Editing a minibinder against holo-[acyl-carrier-protein] synthase

The target, holo-[acyl-carrier-protein] synthase from Clostridia: MRILNGIDIIRISRIKNIIEKFGDKFINRVFLPNEIKYCESRGNKAIHYAVRIAAKEAVAKALGTGISKDISWKDIEVVNNDTGKPEVILHNEAKNVLKRMGGYDVSLSLSHEGNNAVAQVIILIKS

The starting binder, 92 residues long: MPRLVSEKDYDVDLSDDGGPPAAPVRVRVRRFDDGTVRIEMTYGGEELRLRYRPDDPRPQVDNEEKADFIFFRIGIRNPDVFDDMLRARPRR

The predicted pose of the binder on its target:
């Protein structure tokens, strides 16, 4: 049994400024429709977008690939279950990478404080 | 025909602590007297071009999806460089 992890921290104001300047051009490049629907339903949407970027980056670190031409932000989706707990859905090449390494569980935790958004990811790998 | 007012080059490192090495991004920003900003990026041997005007927030690009990906990757990872790239004119 092996564990891989990733962590990322991002300034919320940075994401807020990009969203204010570029709007849907940025949002549609990075996020999937269900993520956008969730974030736009929240009172402080910049926080929710920022933690999702941190999550996407943290997952890419845990996979060992980083965000790249082959594994983009949209290949990593953050969803919230019925209790509001965040979970990860991998698509396309990100899903294939997880499968090839023997990954069977991806655990996500999100937090924010002040101007910082953080995401932590743990991946369980079958030996 | 608009005239070149300024030209600035950047070397941008997209690598992250604990992540794989990334090819460097070379960025050239040219500003013109009509307010137009043209941005040329070289990443992994590919050249990407976009044009930005301060009064139009949507860049015009030759390879829109790839150029937008690299452009926003810089914005997320190198915010001081990104902010400097977006100024309508240099501040001295």
């Amino acid at each position: 049994m092996r564990i891989l992890n990733g962590i990322d921290i991002i300034r919320i104001s940075r994401i807020k400024n990009i969203i204010e300047k570029f709007g849907d051009k940025f949002i549609n490049r990075v996020f999937l429709p269900n993520e956008i629907k969730y974030c736009e339903s929240r009172g402080n949407k910049a926080i929710h977008y920022a933690v999702r970027i941190a999550a996407k980056e943290a997952v890419a670190k845990a996979l060992g690939t980083g965000i790249s031409k082959d594994i983009s932000w949209k290949d990593i989706e953050v969803v919230n279950n019925d209790t509001g707990k965040p979970e990860v859905i991998l698509h396309n090449e990100a899903k294939n990478v997880l499968k090839r390494m023997g990954g069977y569980d991806v655990s996500l935790s999100l937090s924010h404080e002040g101007n910082n958004a953080v995401a932590q990811v743990i991946i369980l790998i079958k030996s | 025909m608009p005239r070149l007012v300024s030209e600035k080059d950047y070397d941008v490192d997209l690598s992250d602590d604990g992540g794989p090495p990334a090819a460097p991004v070379r960025v050239r920003v040219r500003r013109f007297d009509d307010g137009t900003v043209r941005i040329e990026m070289t990443y992994g041997g590919e050249e990407l071009r976009l044009r930005y005007r301060p009064d139009d927030p949507r860049p015009q690009v030759d390879n829109e999806e790839k150029a937008d990906f690299i452009f926003f990757r810089i914005g997320i990872r190198n915010p001081d460089v990104f902010d400097d790239m977006l100024r309508a004119r240099p501040r001295r």

The target's site combines nonpolar residues (Ile18, Phe22, Phe26, Ile53, Trp73), charged ones (Asp8, Arg14, Lys21, Lys25, Arg29, Glu57, Lys61) and a loop around Ile67. Every structure and binding effect here is computed, not measured. Edits are always to the binder, and each variant is built on the current lead, initially the starting binder.

Good or bad for binding: threonine in place of Asp17, tyrosine in place of Glu46 and arginine in place of Phe82? Asp17 and Glu46 graze target Lys61 and Lys69, respectively; Phe82 rests against target Phe22.

Prediction: Very bad, with no reliable placement on the target. Arginine may be unwelcome on this lysine- and arginine-rich surface, though any edit could be responsible.

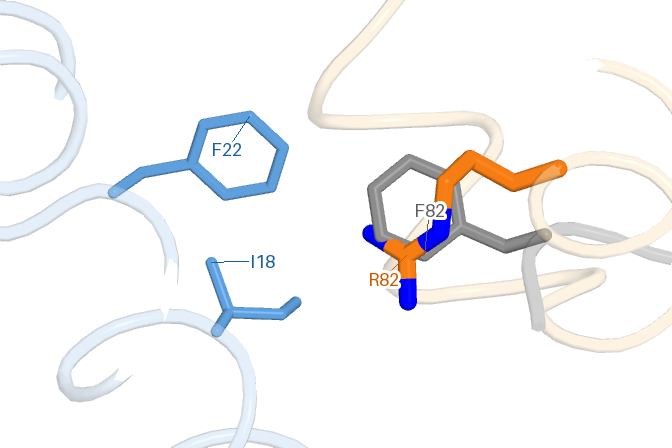
Arginine in place of Phe82 near Ile18 and Phe22, with the old side chain gray, the new orange and target residues blue. Throughout, dashed lines are the polar contacts of just the one model drawn; the description keeps to bonds found in a majority of the models.

Does glutamate in place of Asp68 disrupt association with the target? Asp68 forms a salt bridge with target Lys25 and touches Arg29.

Prediction: No, association is promoted, and this becomes the current lead. Glu68 keeps the bridge, and binder Phe69 gains contact with target Ser72. The longer side chain may pair more comfortably or suit the helix better.

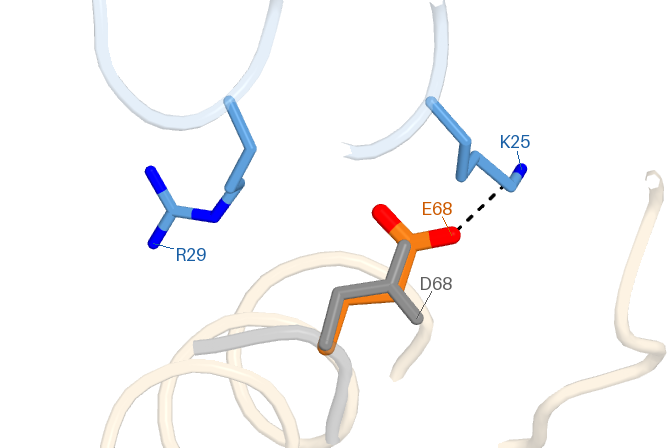
Glutamate in place of Asp68, with target Lys25 and Arg29.

Is the variant with valine in place of Glu65, isoleucine in place of Phe69 and proline in place of Phe71 a stronger binder than the current lead? Glu65 touches target Arg29; Phe69 covers target Ile67, Ser68, Ser72 and Trp73; Phe71 meets target Phe22.

Prediction: No, far weaker, with no dependable binding geometry. Proline, which breaks helices, is one suspect.

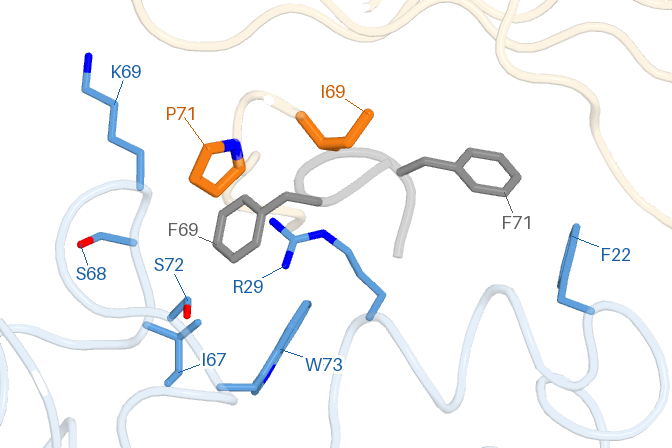
Isoleucine in place of Phe69 and proline in place of Phe71, overlaid on the lead's pose near target Phe22 and Trp73.

Do tyrosine in place of Arg73, leucine in place of Ile76 and leucine in place of Asp83 reduce binding? Arg73 pairs with target Glu57, hydrogen-bonds to Ile67's backbone and touches Trp73. Ile76 nestles among target Phe26, Ile53 and Trp73; Asp83 has no lasting contact.

Prediction: Yes, sharply, leaving no credible complex. Losing arginine's polar contacts or isoleucine's shape could each matter.

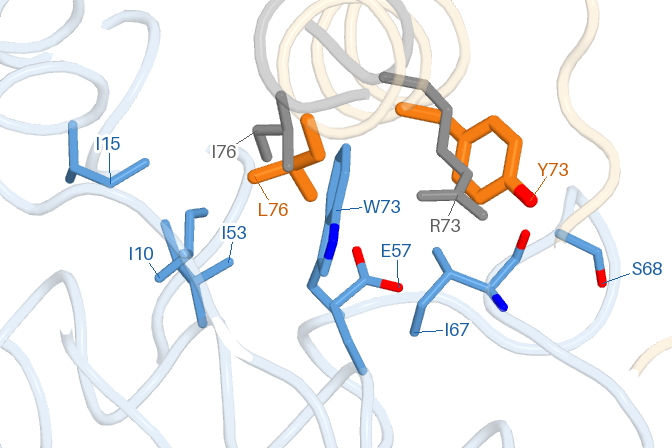
Tyrosine in place of Arg73 and leucine in place of Ile76, overlaid on the lead's pose near target Ile53, Glu57 and Trp73.

Good or bad for binding: histidine in place of Phe82, which leans on target Phe22?

Prediction: Bad. His82 only brushes target Arg14 and Phe22, and binder Phe69 loses target Ser72. In this setting, the smaller, more polar ring probably covers Phe22 less well.

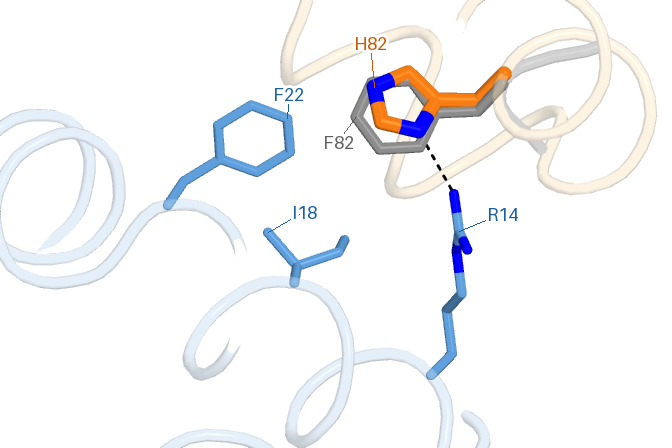
Histidine in place of Phe82, with target Arg14, Ile18 and Phe22.

Do glutamate in place of Pro20, tyrosine in place of Phe69 and isoleucine in place of Phe82 disrupt association? Pro20 touches target Thr65, Phe69 the target's loop and Trp73, and Phe82 target Phe22.

Prediction: Yes, association is disrupted. Tyr69 keeps the old contacts, but Glu20 and Ile82 hold none, and binder Phe72 loses target Ile18. That lost packing may explain the decline.

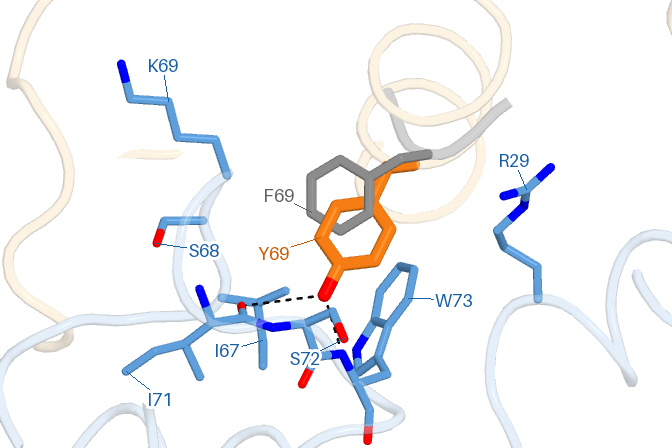
Tyrosine in place of Phe69, with target Ile67, Ser68, Ser72 and Trp73.

Is the variant with arginine in place of Pro20, histidine in place of Phe72 and valine in place of Leu86 a stronger binder? Pro20 meets target Thr65; Phe72 sits among target Ile18, Phe22, Lys25, Phe26, Arg29 and Trp73; Leu86 touches target Lys21 and Phe22.

Prediction: No, far weaker, and its placement is uncertain. Histidine may be too polar for that aromatic pocket, though the other edits could contribute.

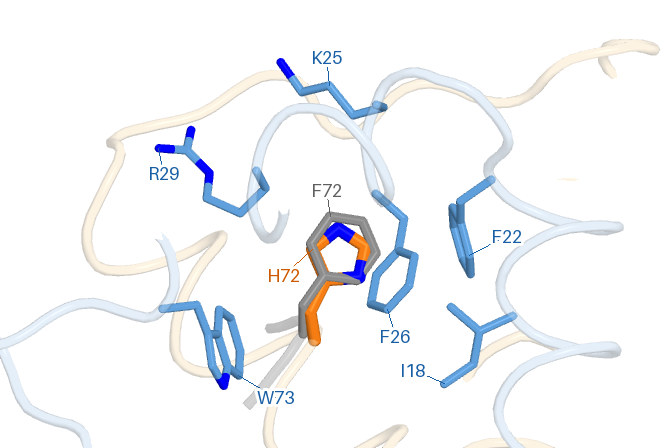
Histidine in place of Phe72, with target Phe22, Phe26 and Trp73.

Do serine in place of Glu64, leucine in place of Glu65 and glutamate in place of Arg77 reduce binding? Glu64 has no persistent partner, Glu65 touches target Arg29, and Arg77 pairs with target Asp8.

Prediction: Yes, greatly; no trustworthy complex emerges. Charge reversal beside Asp8 could cause repulsion, and the other edits remove acids near the target's basic residues.

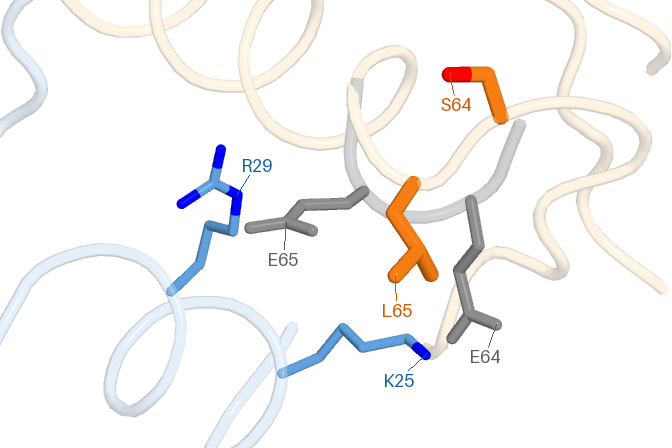
Serine in place of Glu64 and leucine in place of Glu65, overlaid on the lead's pose near target Lys25 and Arg29.

Good or bad for binding: aspartate in place of Phe69, which lies against target Ile67, Ser68, Ser72 and Trp73?

Prediction: Neither good nor bad, so the current lead stays. Asp69 gives up the loop, still touches target Trp73 and forms a salt bridge with target Arg29, which plausibly offsets the lost packing.

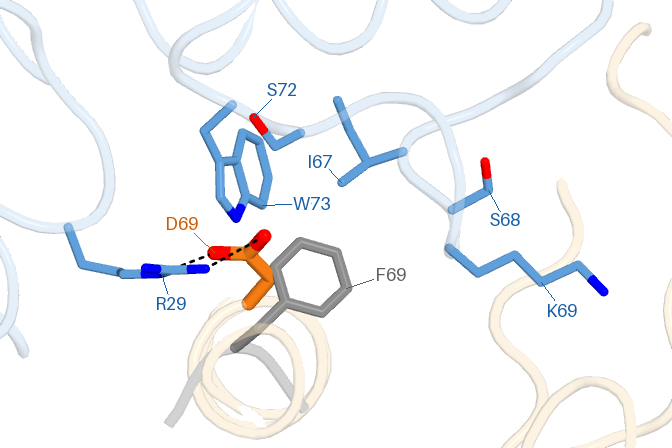
Aspartate in place of Phe69, with target Arg29, Ile67 and Trp73.

Does asparagine in place of Phe82, the ring adjoining target Phe22, disrupt association?

Prediction: Yes, severely, with no convincing bound arrangement. A small amide probably cannot supply the packing that a ring offers here.

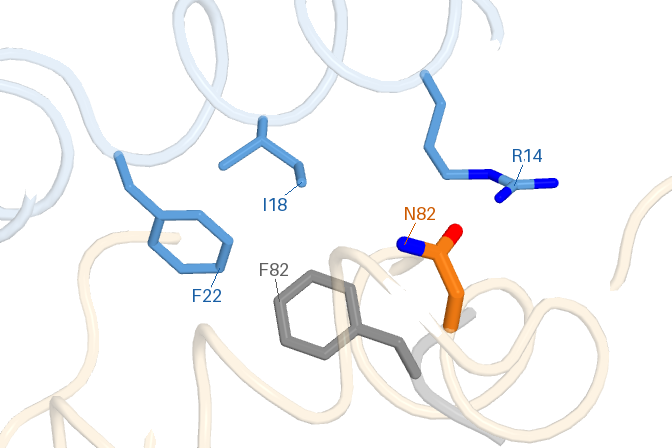
Asparagine in place of Phe82, with target Arg14, Ile18 and Phe22.

Is the variant with aspartate in place of Glu64, lysine in place of Ile76 and asparagine in place of Asp83 a stronger binder? Only Ile76 consistently touches the target, at Phe26, Ile53 and Trp73.

Prediction: No, far weaker, without a reliable fit. Burying lysine's charge in a nonpolar pocket is the likeliest cause, though it is not tested alone.

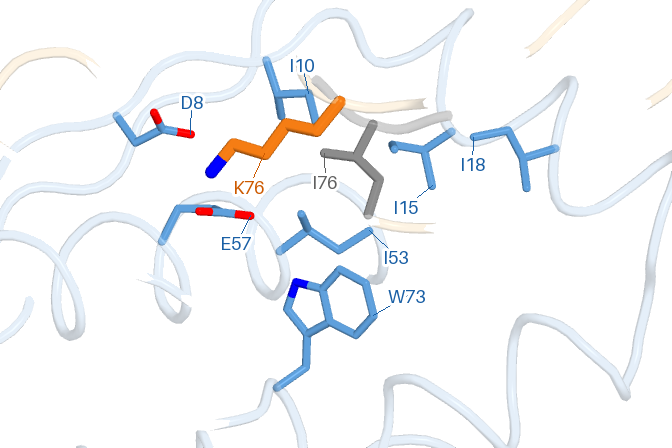
Lysine in place of Ile76, overlaid on the lead's pose near target Ile15, Ile53 and Trp73.

Do serine in place of Asp17, isoleucine in place of Phe69 and serine in place of Phe72 reduce binding? Asp17 skims target Lys61, Phe69 covers the target's loop, and Phe72 fills its aromatic pocket.

Prediction: Yes, heavily, and the binder's position becomes unclear. Ser72 in the binder would leave that pocket largely empty, a possible cause.

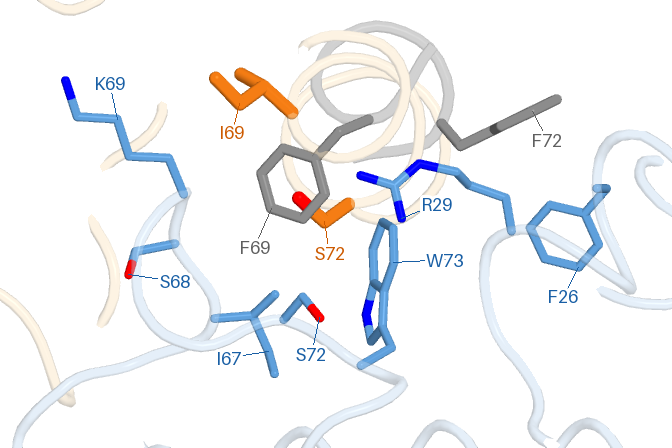
Isoleucine in place of Phe69 and serine in place of Phe72, overlaid on the lead's pose near target Phe26, Ile67 and Trp73.

Good or bad for binding: aspartate in place of Glu68, glutamine in place of Phe71 and valine in place of Phe82? Glu68 pairs with target Lys25, and both rings contact target Phe22.

Prediction: Bad. Asp68 bridges target Lys25 and Arg29, and Val82 still reaches Phe22, but Gln71 hardly does. Reduced nonpolar coverage may outweigh the added charge pairing.

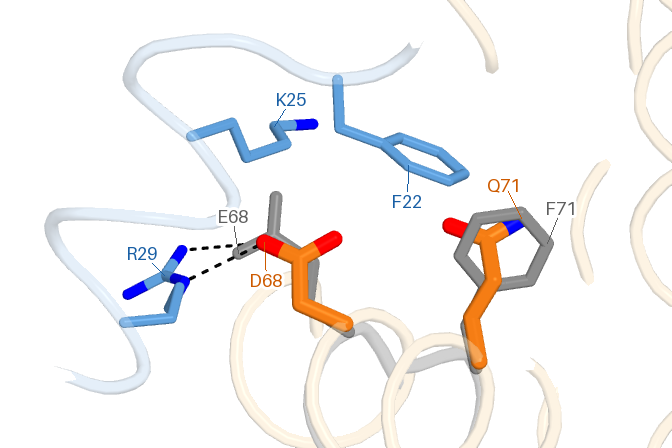
Aspartate in place of Glu68 and glutamine in place of Phe71, with target Phe22, Lys25 and Arg29.

Do tyrosine in place of Asp16, leucine in place of Gly75 and methionine in place of Leu86 disrupt association? Asp16 pairs with target Lys61 but lies near the like-charged Asp8. Gly75 grazes target Arg14 and Ile18; Leu86 touches target Lys21 and Phe22.

Prediction: No, association is strongly promoted, and all three edits enter the current lead. Tyr16 lies against target Lys61 and hydrogen-bonds to Gly66's backbone. Leu75 reaches target Ile18 and Phe22, with a backbone hydrogen bond to Arg14, while Met86 spans target Asn17, Ile18 and Lys21. Fuller packing and less repulsion probably outweigh the salt bridges lost to target Lys61 and Glu57, though no single edit can be credited.

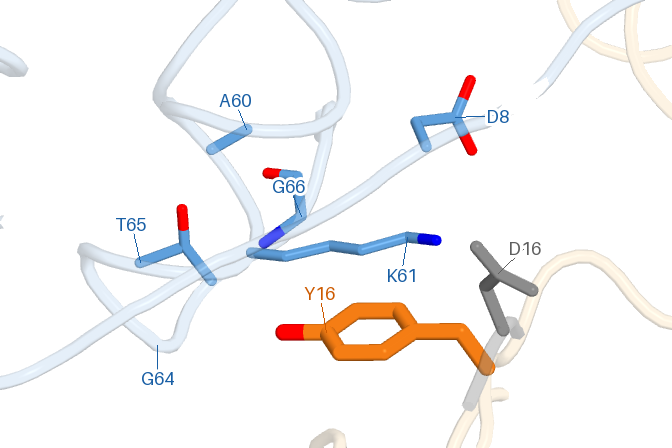
Tyrosine in place of Asp16, with target Asp8, Lys61 and Gly66.

Is the variant with tyrosine in place of Glu68, glutamate in place of Leu75 and valine in place of Ile76 a stronger binder? Glu68 now bridges target Lys25 and Arg29, Leu75 covers target Ile18 and Phe22, and Ile76 occupies the pocket by target Ile53.

Prediction: No, far weaker, with no well-defined complex. Lost salt bridges, a charge against nonpolar residues and a less filled pocket could all contribute.

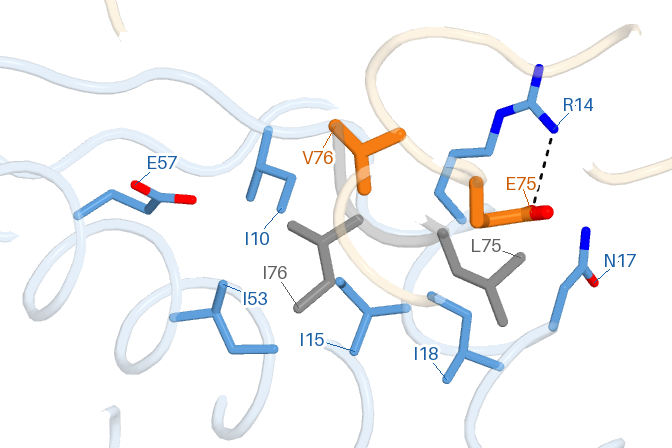
Glutamate in place of Leu75 and valine in place of Ile76, with target Arg14, Ile18 and Ile53.

Do alanine in place of Pro59, valine in place of Ile74 and histidine in place of Phe82 reduce binding? Pro59 brushes target Phe22 and Lys25, Ile74 has no regular contact, and Phe82 now lies against target Arg14, Asn17 and Ile18.

Prediction: No, they increase it, and all are kept. Ala59 and Val74 make no sustained contact; His82 retains the ring's neighbors and hydrogen-bonds to Arg14's backbone. These more polar surroundings may explain why histidine, unfavorable earlier, is accommodated now, but its contribution is not isolated.

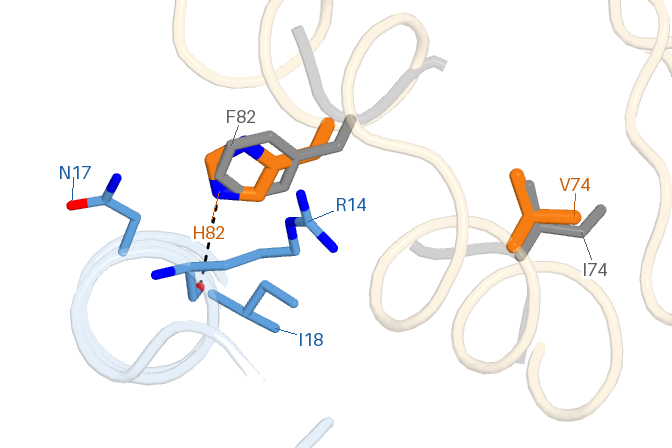
Histidine in place of Phe82 and valine in place of Ile74, with target Arg14, Asn17 and Ile18.

This last variant is the best overall, predicted to bind far better than the starting binder: MPRLVSEKDYDVDLSYDGGPPAAPVRVRVRRFDDGTVRIEMTYGGEELRLRYRPDDPRAQVDNEEKAEFIFFRVLIRNPDVHDDMMRARPRR

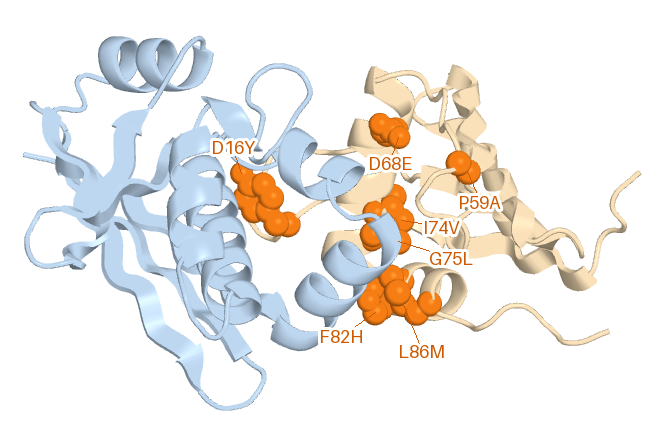
The final complex, with the target pale blue, the binder pale orange and side chains that differ from the start as orange spheres.

What does this target want? The predictions favor a nonpolar helix face, with binder Phe71, Phe72, Leu75 and Ile76 covering the target's patch of Ile18, Phe22, Phe26, Ile53 and Trp73. Around it they favor glutamate at binder position 68 near target Lys25 and Arg29, binder Arg73 against the target's loop, and binder Arg77 facing target Asp8. Binder Tyr16 and Met86 extend the packing. Position 82 appears to need a ring, phenylalanine or histidine according to its surroundings, while 69 accepts phenylalanine or aspartate.

The predictions discourage polar or charged side chains on the nonpolar face, proline within the helix, charge reversal at 77 and small side chains at 82. Most of these lessons come from combined edits, so they remain inferences.